The target is a Roadblock/LAMTOR2 domain-containing protein from a Nitrosopumilales archaeon.

Target sequence: MALIDTKRFEGISQEIFKLDSNIKYFALIDLEGKVLVENSKNSLSFVDVDADRIMFYHQIGARRSKREDFDDICGETSYIHIQRKKIQQLIVYLPSATIFLMIDNKLKSNELIKLVHKLQKIDKRKLNHVLNSVLVH

Starting minibinder: MTRDELIEILKKNGVYDLVDDQPISKLDPSLVDREGAEALAEMYRRSGAPDAEEKFAKQAEEAQ

Folding the sequences together gives this model.
């Protein structure tokens, strides 16, 4: 089996972290909940045990599939924001992948919406290229 | 252990829906059979999570 070109995935990670200094963790997840790339800034202290992370991402994919059952009635889900006491989570549904972020609570709601828009635009060139190369494998 | 193997273990033991939005380490270990407990203990050992490893290793020793 040929190795996946991890440099393409790491370039996306660097671009994501540049979008806002409050982003602490990034994962790109395919539609089935498999992790394509993940990275954390500075420390892995809030990135848990690998097995728990594997199921966490699988369940993100499973929940996306369930939400899509309502797309005809409600339209597609754009993003999901979960505000927790210690950190906030942002999930952005792109056509061929899901973005998951953990974000420092210092980032306020108006700036969070700006971040969502930036994330949705990144899909046009770089993300589609990377996703197409993974699907060939 | 692969992702698909983990999912199958959880489904075989009827606990797949119990880990939705929570860590596997929060499961009552008595809900998992010997084979599943051994697999989960090894998974946590490789991940450097000794409390979770011990929890499922104990279940593996006590299970049929």
């Amino acid at each position: 089996m040929a190795l996946i070109d991890t440099k393409r995935f790491e370039g996306i990670s660097q671009e994501i972290f540049k979008l806002d200094s409050n982003i602490k963790y990034f994962a790109l997840i395919d539609l089935e909940g498999k992790v394509l790339v993940e990275n954390s800034k500075n420390s892995l202290s809030f990135v848990d045990v690998d097995a728990d992370r594997i199921m966490f991402y699988h369940q993100i994919g499973a929940r996306r599939s369930k939400r899509e059952d309502f797309d005809d009635i409600c339209g597609e889900t754009s993003y999901i924001h979960i505000q927790r006491k210690k950190i906030q989570q942002l999930i952005v549904y792109l056509p061929s992948a899901t973005i998951f972020l953990m974000i420092d609570n210092k980032l306020k709601s108006n700036e969070l919406i700006k971040l969502v828009h930036k994330l949705q635009k990144i899909d046009k060139r770089k993300l589609n290229h990377v996703l197409n190369s993974v699907l060939v494998h | 252990m692969t992702r698909d193997e983990l999912i199958e273990i959880l489904k075989k033991n009827g606990v797949y829906d119990l880990v939705d939005d929570q860590p596997i380490s929060k499961l009552d270990p008595s809900l998992v059979d010997r084979e599943g407990a051994e697999a989960l203990a090894e998974m946590y050992r490789r991940s450097g999570a000794p409390d979770a490893e011990e929890k499922f290793a104990k279940q593996a020793e006590e299970a049929q």

All structures and changes in binding described here are computed predictions, and none has been confirmed by measurement.

The first variant puts L6K+S25L+A49I into the starting binder, and predicted affinity decreases. It adds a charge to helix 1 and larger hydrophobic side chains to two loop positions. Neither sequence can be placed reliably on the target, so there are no contacts to explain the difference. The starting design remains the parent.

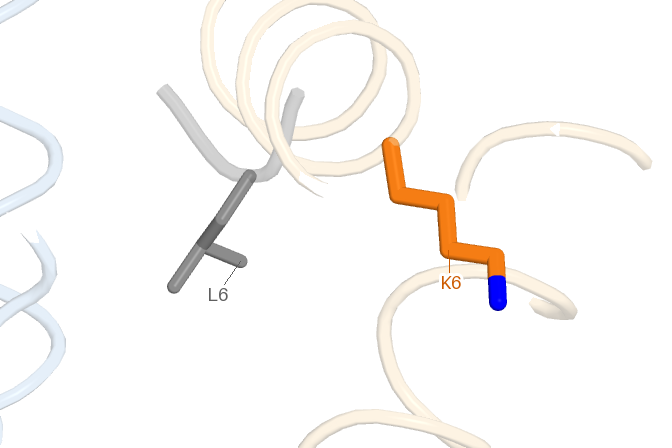
L6K, with the old side chain in gray and the new one in orange; target residues, blue in close-ups, are too distant to be drawn here. Throughout, dashed lines are the polar contacts of just the one model drawn; only those that persist from model to model count as bonds in the text.

With R3E+D17N, predicted affinity increases greatly. The binder, which had no well-defined placement, now has one: E3 in helix 1 grazes target I54, and loop residue N17 rests against target K66. Removing the positive charge at position 3 may ease repulsion from nearby target K34, although neither mutation is tested alone. This variant becomes the parent.

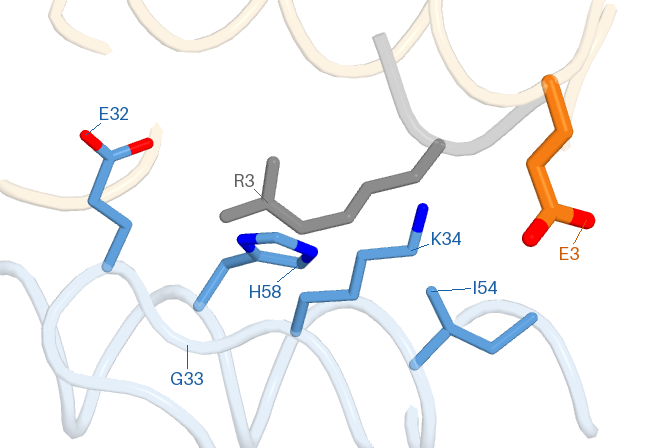
R3E beside target E32, K34, I54 and H58.

P23L+S47M makes predicted binding much weaker. In the parent, loop residue P23 lies against target D52, and S47 in helix 2 hydrogen-bonds to the backbone of target A51. The variant has no dependable binding mode. Leucine may loosen a loop that proline holds in shape, while methionine adds bulk and lacks the serine hydroxyl.

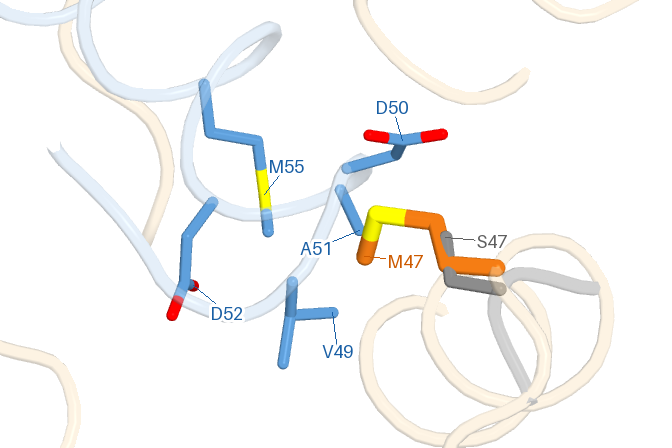
S47M overlaid on the parent's pose, with target V49, A51, D52 and M55.

Computed binding goes down sharply for Q22E+Y44A. The parent's Y44, in helix 2, covers target V49, A51, D52 and M55 and hydrogen-bonds to D52, while loop residue Q22 makes a backbone hydrogen bond to target Q59. After the change, the binder's position is uncertain. Losing the ring and its hydroxyl seems the likelier cause, since glutamate could keep a backbone bond, but the effects are not separated.

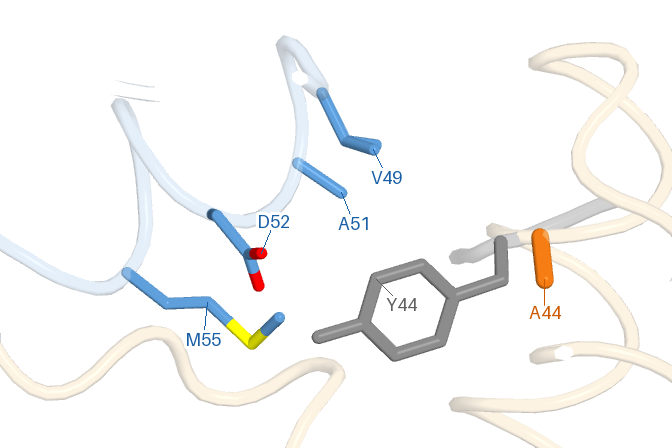
Y44A overlaid on the parent's pose, with target V49, A51, D52 and M55.

The D4L+Y16R variant is predicted to bind far more weakly. D4 in helix 1 of the parent forms a salt bridge with target K34, and loop residue Y16 lies across target M55, H58 and Q59. Leucine cannot pair with lysine, and arginine replaces an aromatic ring with a flexible, charged chain. Either loss could explain why the variant no longer docks convincingly.

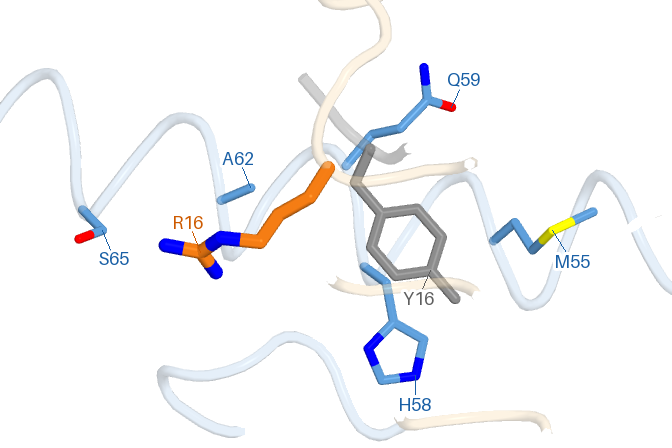
Y16R overlaid on the parent's pose, near target M55, H58, Q59 and A62.

For L10F+K11P, predicted affinity is much lower. Both positions are in helix 1, where the parent's L10 brushes target M55 and its K11 forms a salt bridge with target E32. No reliable complex emerges for the variant. Proline removes the charge and probably distorts the helix, and phenylalanine may be too bulky for the leucine's space.

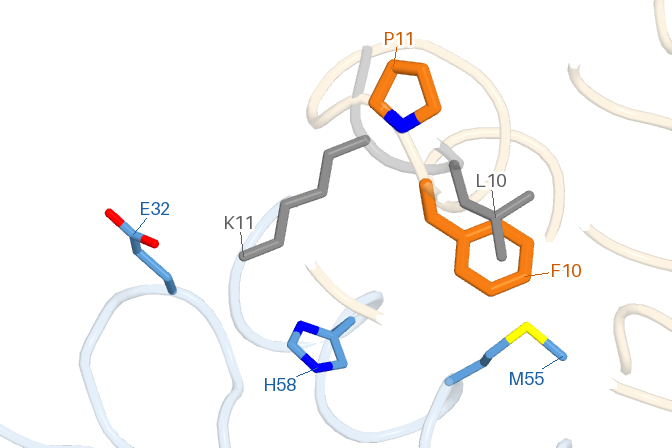
L10F+K11P overlaid on the parent's pose, with target E32, M55 and H58.

Predicted binding is weaker with I7S+Q22R. In helix 1, the packing of I7 against target H58 gives way to a hydrogen bond from S7, while R22 keeps the backbone bond to target Q59. Elsewhere, binder D21 switches its salt bridge from target R84 to R63, and binder M43 loses contact with target A51. A small polar side chain may be a poor substitute for isoleucine's nonpolar surface, though the arginine could also contribute.

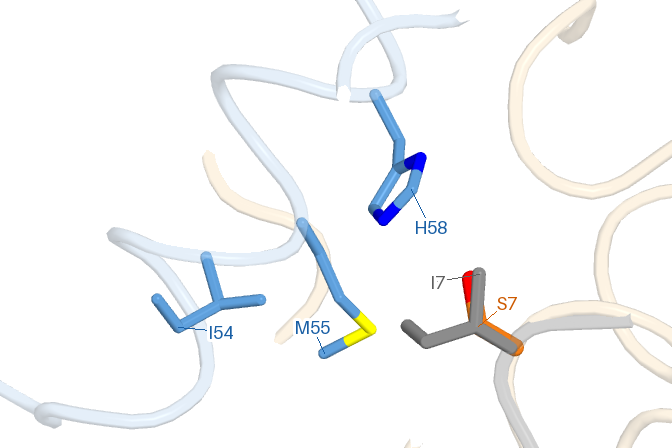
I7S beside target I54, M55 and H58.

E3R+S47A brings a large decrease in predicted affinity. Where E3 only grazes target I54, the restored R3 contacts target K34, I54 and H58 and hydrogen-bonds to H58 and the E32 backbone, but it also puts a positive charge next to K34. Binder A47 loses the serine's bond to target A51 and just brushes V49. The binder shifts, bringing its L6, I7 and L10 onto target M55 while its N17 leaves target K66 and its Q22 loses the bond to target Q59. The added contacts apparently fail to make up for the repulsion and the lost interactions.

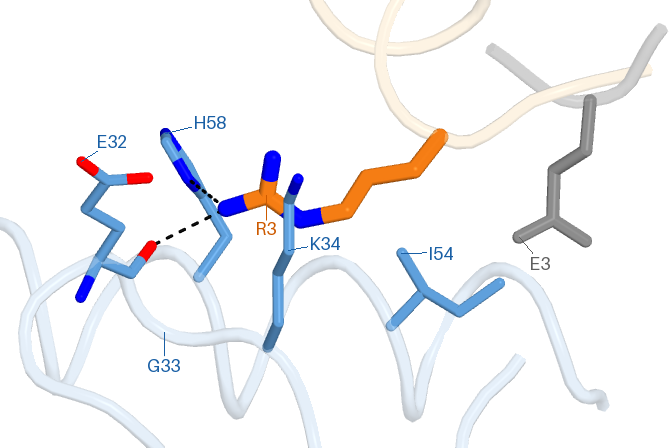
E3R with the parent overlaid on the variant's pose, near target E32, K34, I54 and H58.

With N17H+S25Q, computed binding goes down steeply. Both are loop positions: in the parent, N17 rests on target K66, and S25 holds target D52 through backbone and side-chain hydrogen bonds. The variant cannot be positioned with confidence. Glutamine may be too long to reproduce the serine's geometry, and histidine may fit less well beside the lysine.

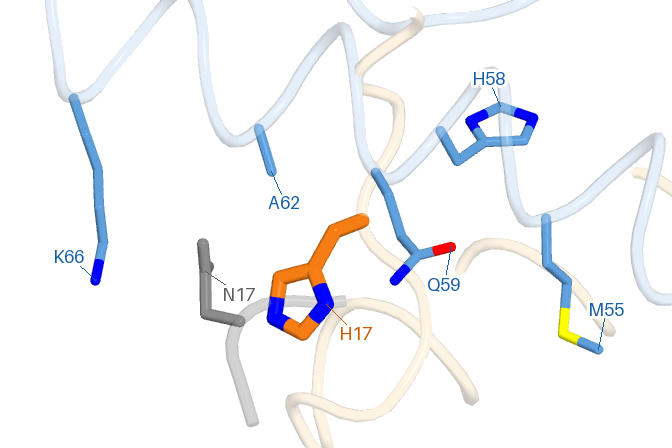
N17H overlaid on the parent's pose, with target Q59, A62 and K66.

The Y44M+A49P variant is predicted to bind much more weakly. M44 reaches only target A51, giving up the tyrosine's contacts with V49, D52 and M55 and its hydrogen bond to D52. Loop residue P49 sits on target V49 as the alanine does. Binder L10 and Y16 gain packing with target M55 and A62 respectively, binder N17 trades packing for a hydrogen bond to target K66, and binder Q22 loses its bond to target Q59. The contacts point to the missing tyrosine as the main cost, without ruling out the proline.

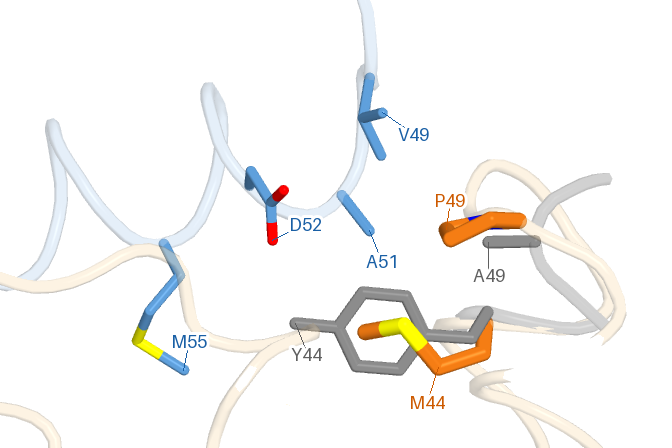
Y44M+A49P beside target V49, A51, D52 and M55.

Predicted affinity is far lower for Y16R+L40V. In the parent, both the Y16 ring and L40 of helix 2 press against target M55, and the ring also meets target H58 and Q59. The variant finds no clear binding position. A charged residue and a shorter valine probably strip the methionine of part of its nonpolar cover.

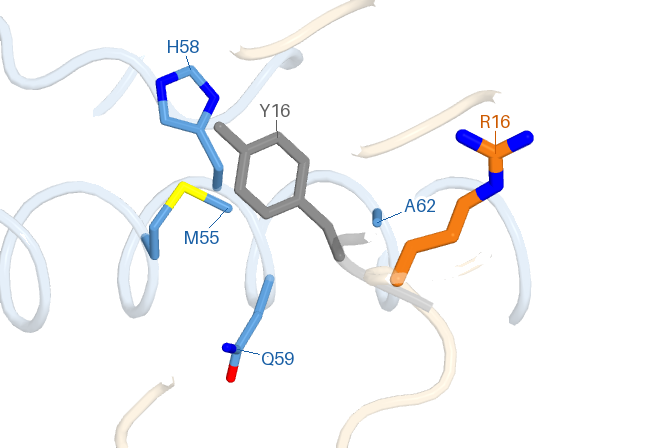
Y16R near target M55, H58, Q59 and A62.

N17E+D20V+A49W leaves predicted binding much weaker. In the parent, these loop positions supply packing against target K66, packing and a salt bridge with target R63, and contact with target V49, respectively. The variant's placement is unreliable. Valine cannot form the salt bridge and tryptophan may crowd the alanine's site; any attraction between binder E17 and target K66 seems insufficient to compensate.

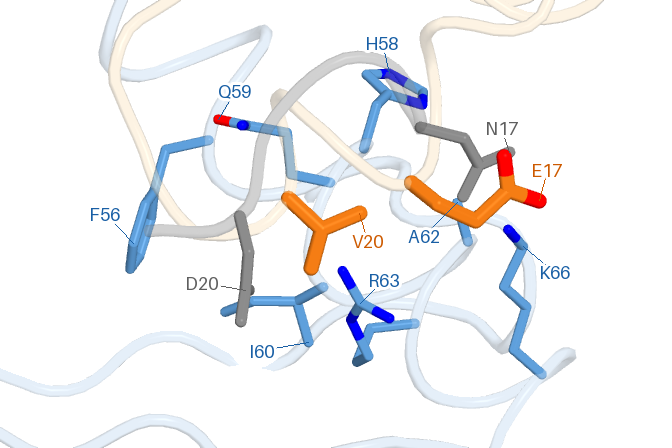
N17E+D20V overlaid on the parent's pose, with target Q59, A62, R63 and K66.

For D4W+P23N+I24L, predicted affinity decreases sharply. The parent pairs D4 with target K34, sets P23 against target D52, and fits loop residue I24 against target M55 and Q59. The variant yields no trustworthy complex. The lost charge, a more flexible loop and altered branching at position 24 are all plausible causes.

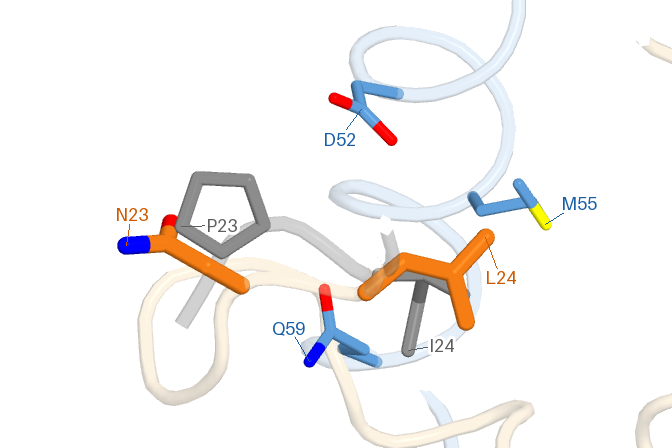
P23N+I24L overlaid on the parent's pose, with target D52, M55 and Q59.

Computed binding goes far down with D4Y+Y44I. Tyrosine at position 4 lacks the charge that pairs with target K34. Isoleucine at position 44 is hydrophobic, but has neither the ring that spans target V49 to M55 nor a hydroxyl for target D52. The binder has no well-defined placement, which fits a need for these specific interactions without showing which matters more.

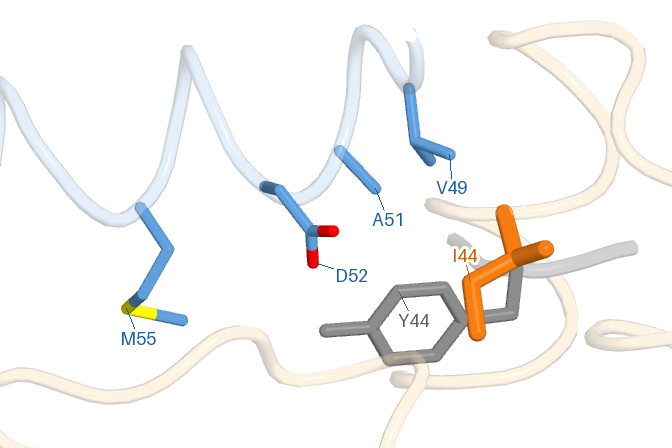
Y44I near target V49, A51, D52 and M55.

The N17Y+E38R variant has much lower predicted affinity. Y17 gives up the asparagine's contact with target K66 and finds no lasting replacement, and binder M43 comes away from target M55. Position 38 in helix 2 has no consistent target partner before or after. Tyrosine may be too large for the site, or the charge reversal may act indirectly; the contacts only partly explain so large a change.

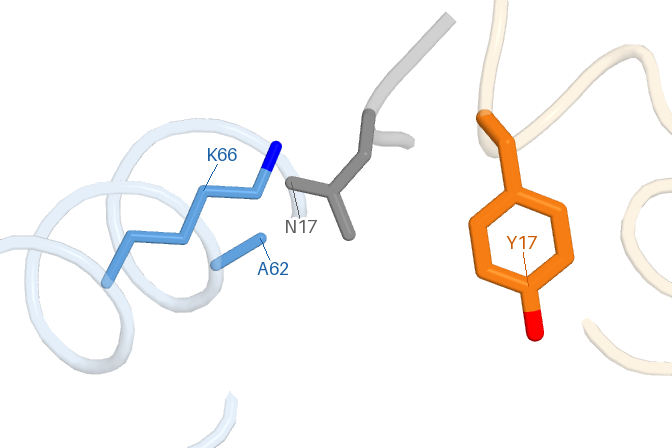
N17Y with target A62 and K66.

With K11N+Y16F+Q59R, the binder is predicted to bind more tightly. F16 keeps the tyrosine's contacts with target M55, H58 and Q59, suggesting that the ring matters and the hydroxyl is dispensable. N11 gives up the salt bridge to target E32, but binder E8 also no longer sits close to that like charge, and binder E3 settles more fully against target I54. The binder's own position 59, in helix 3, makes no persistent contact in either form. Better packing and less repulsion may explain the gain, though no single mutation can be credited. All three are kept.

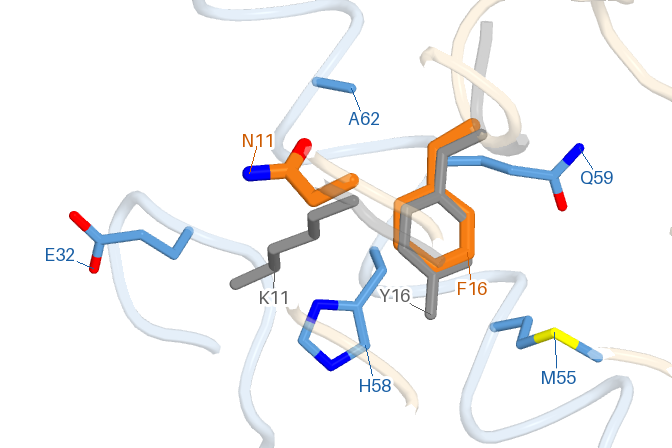
K11N+Y16F with target E32, M55, H58, Q59 and A62.

The best design overall carries R3E+K11N+Y16F+D17N+Q59R. Its predicted binding is much stronger than that of the start, and its interface is modelled with confidence.

Final sequence: MTEDELIEILNKNGVFNLVDDQPISKLDPSLVDREGAEALAEMYRRSGAPDAEEKFAKRAEEAQ

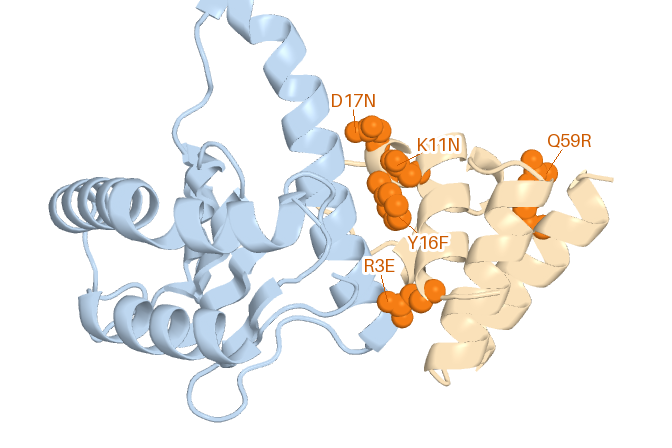
The whole final complex, with the target in pale blue, the binder in pale orange and the side chains that differ from the start as orange spheres.

The predictions favor a binder that surrounds target M55 with nonpolar side chains, here F16, I24, L40, M43 and Y44. Binder position 16 suits an aromatic ring, with phenylalanine sufficient, while position 44 suits tyrosine, which both covers the surface and bonds to target D52. Binder I7 and A49 extend the packing to target H58 and V49. Small hydroxyl side chains are favored at binder positions 25 and 47, for target D52 and the A51 backbone, along with a loop that keeps binder P23 against target D52 and the backbone bond from position 22 to target Q59.

Around this core, the predictions favor acidic binder residues facing the target's basic ones: D4 with K34, D20 with R63 and D21 with R84. They also favor glutamate at binder position 3 together with asparagine at 17. Since every variant combines mutations, what to avoid is an inference: arginine at 3 or 16, proline within helix 1, bulky replacements at 17, 25 or 47, loss of the acids at 4 and 20, and any trade of Y44 for a nonaromatic side chain.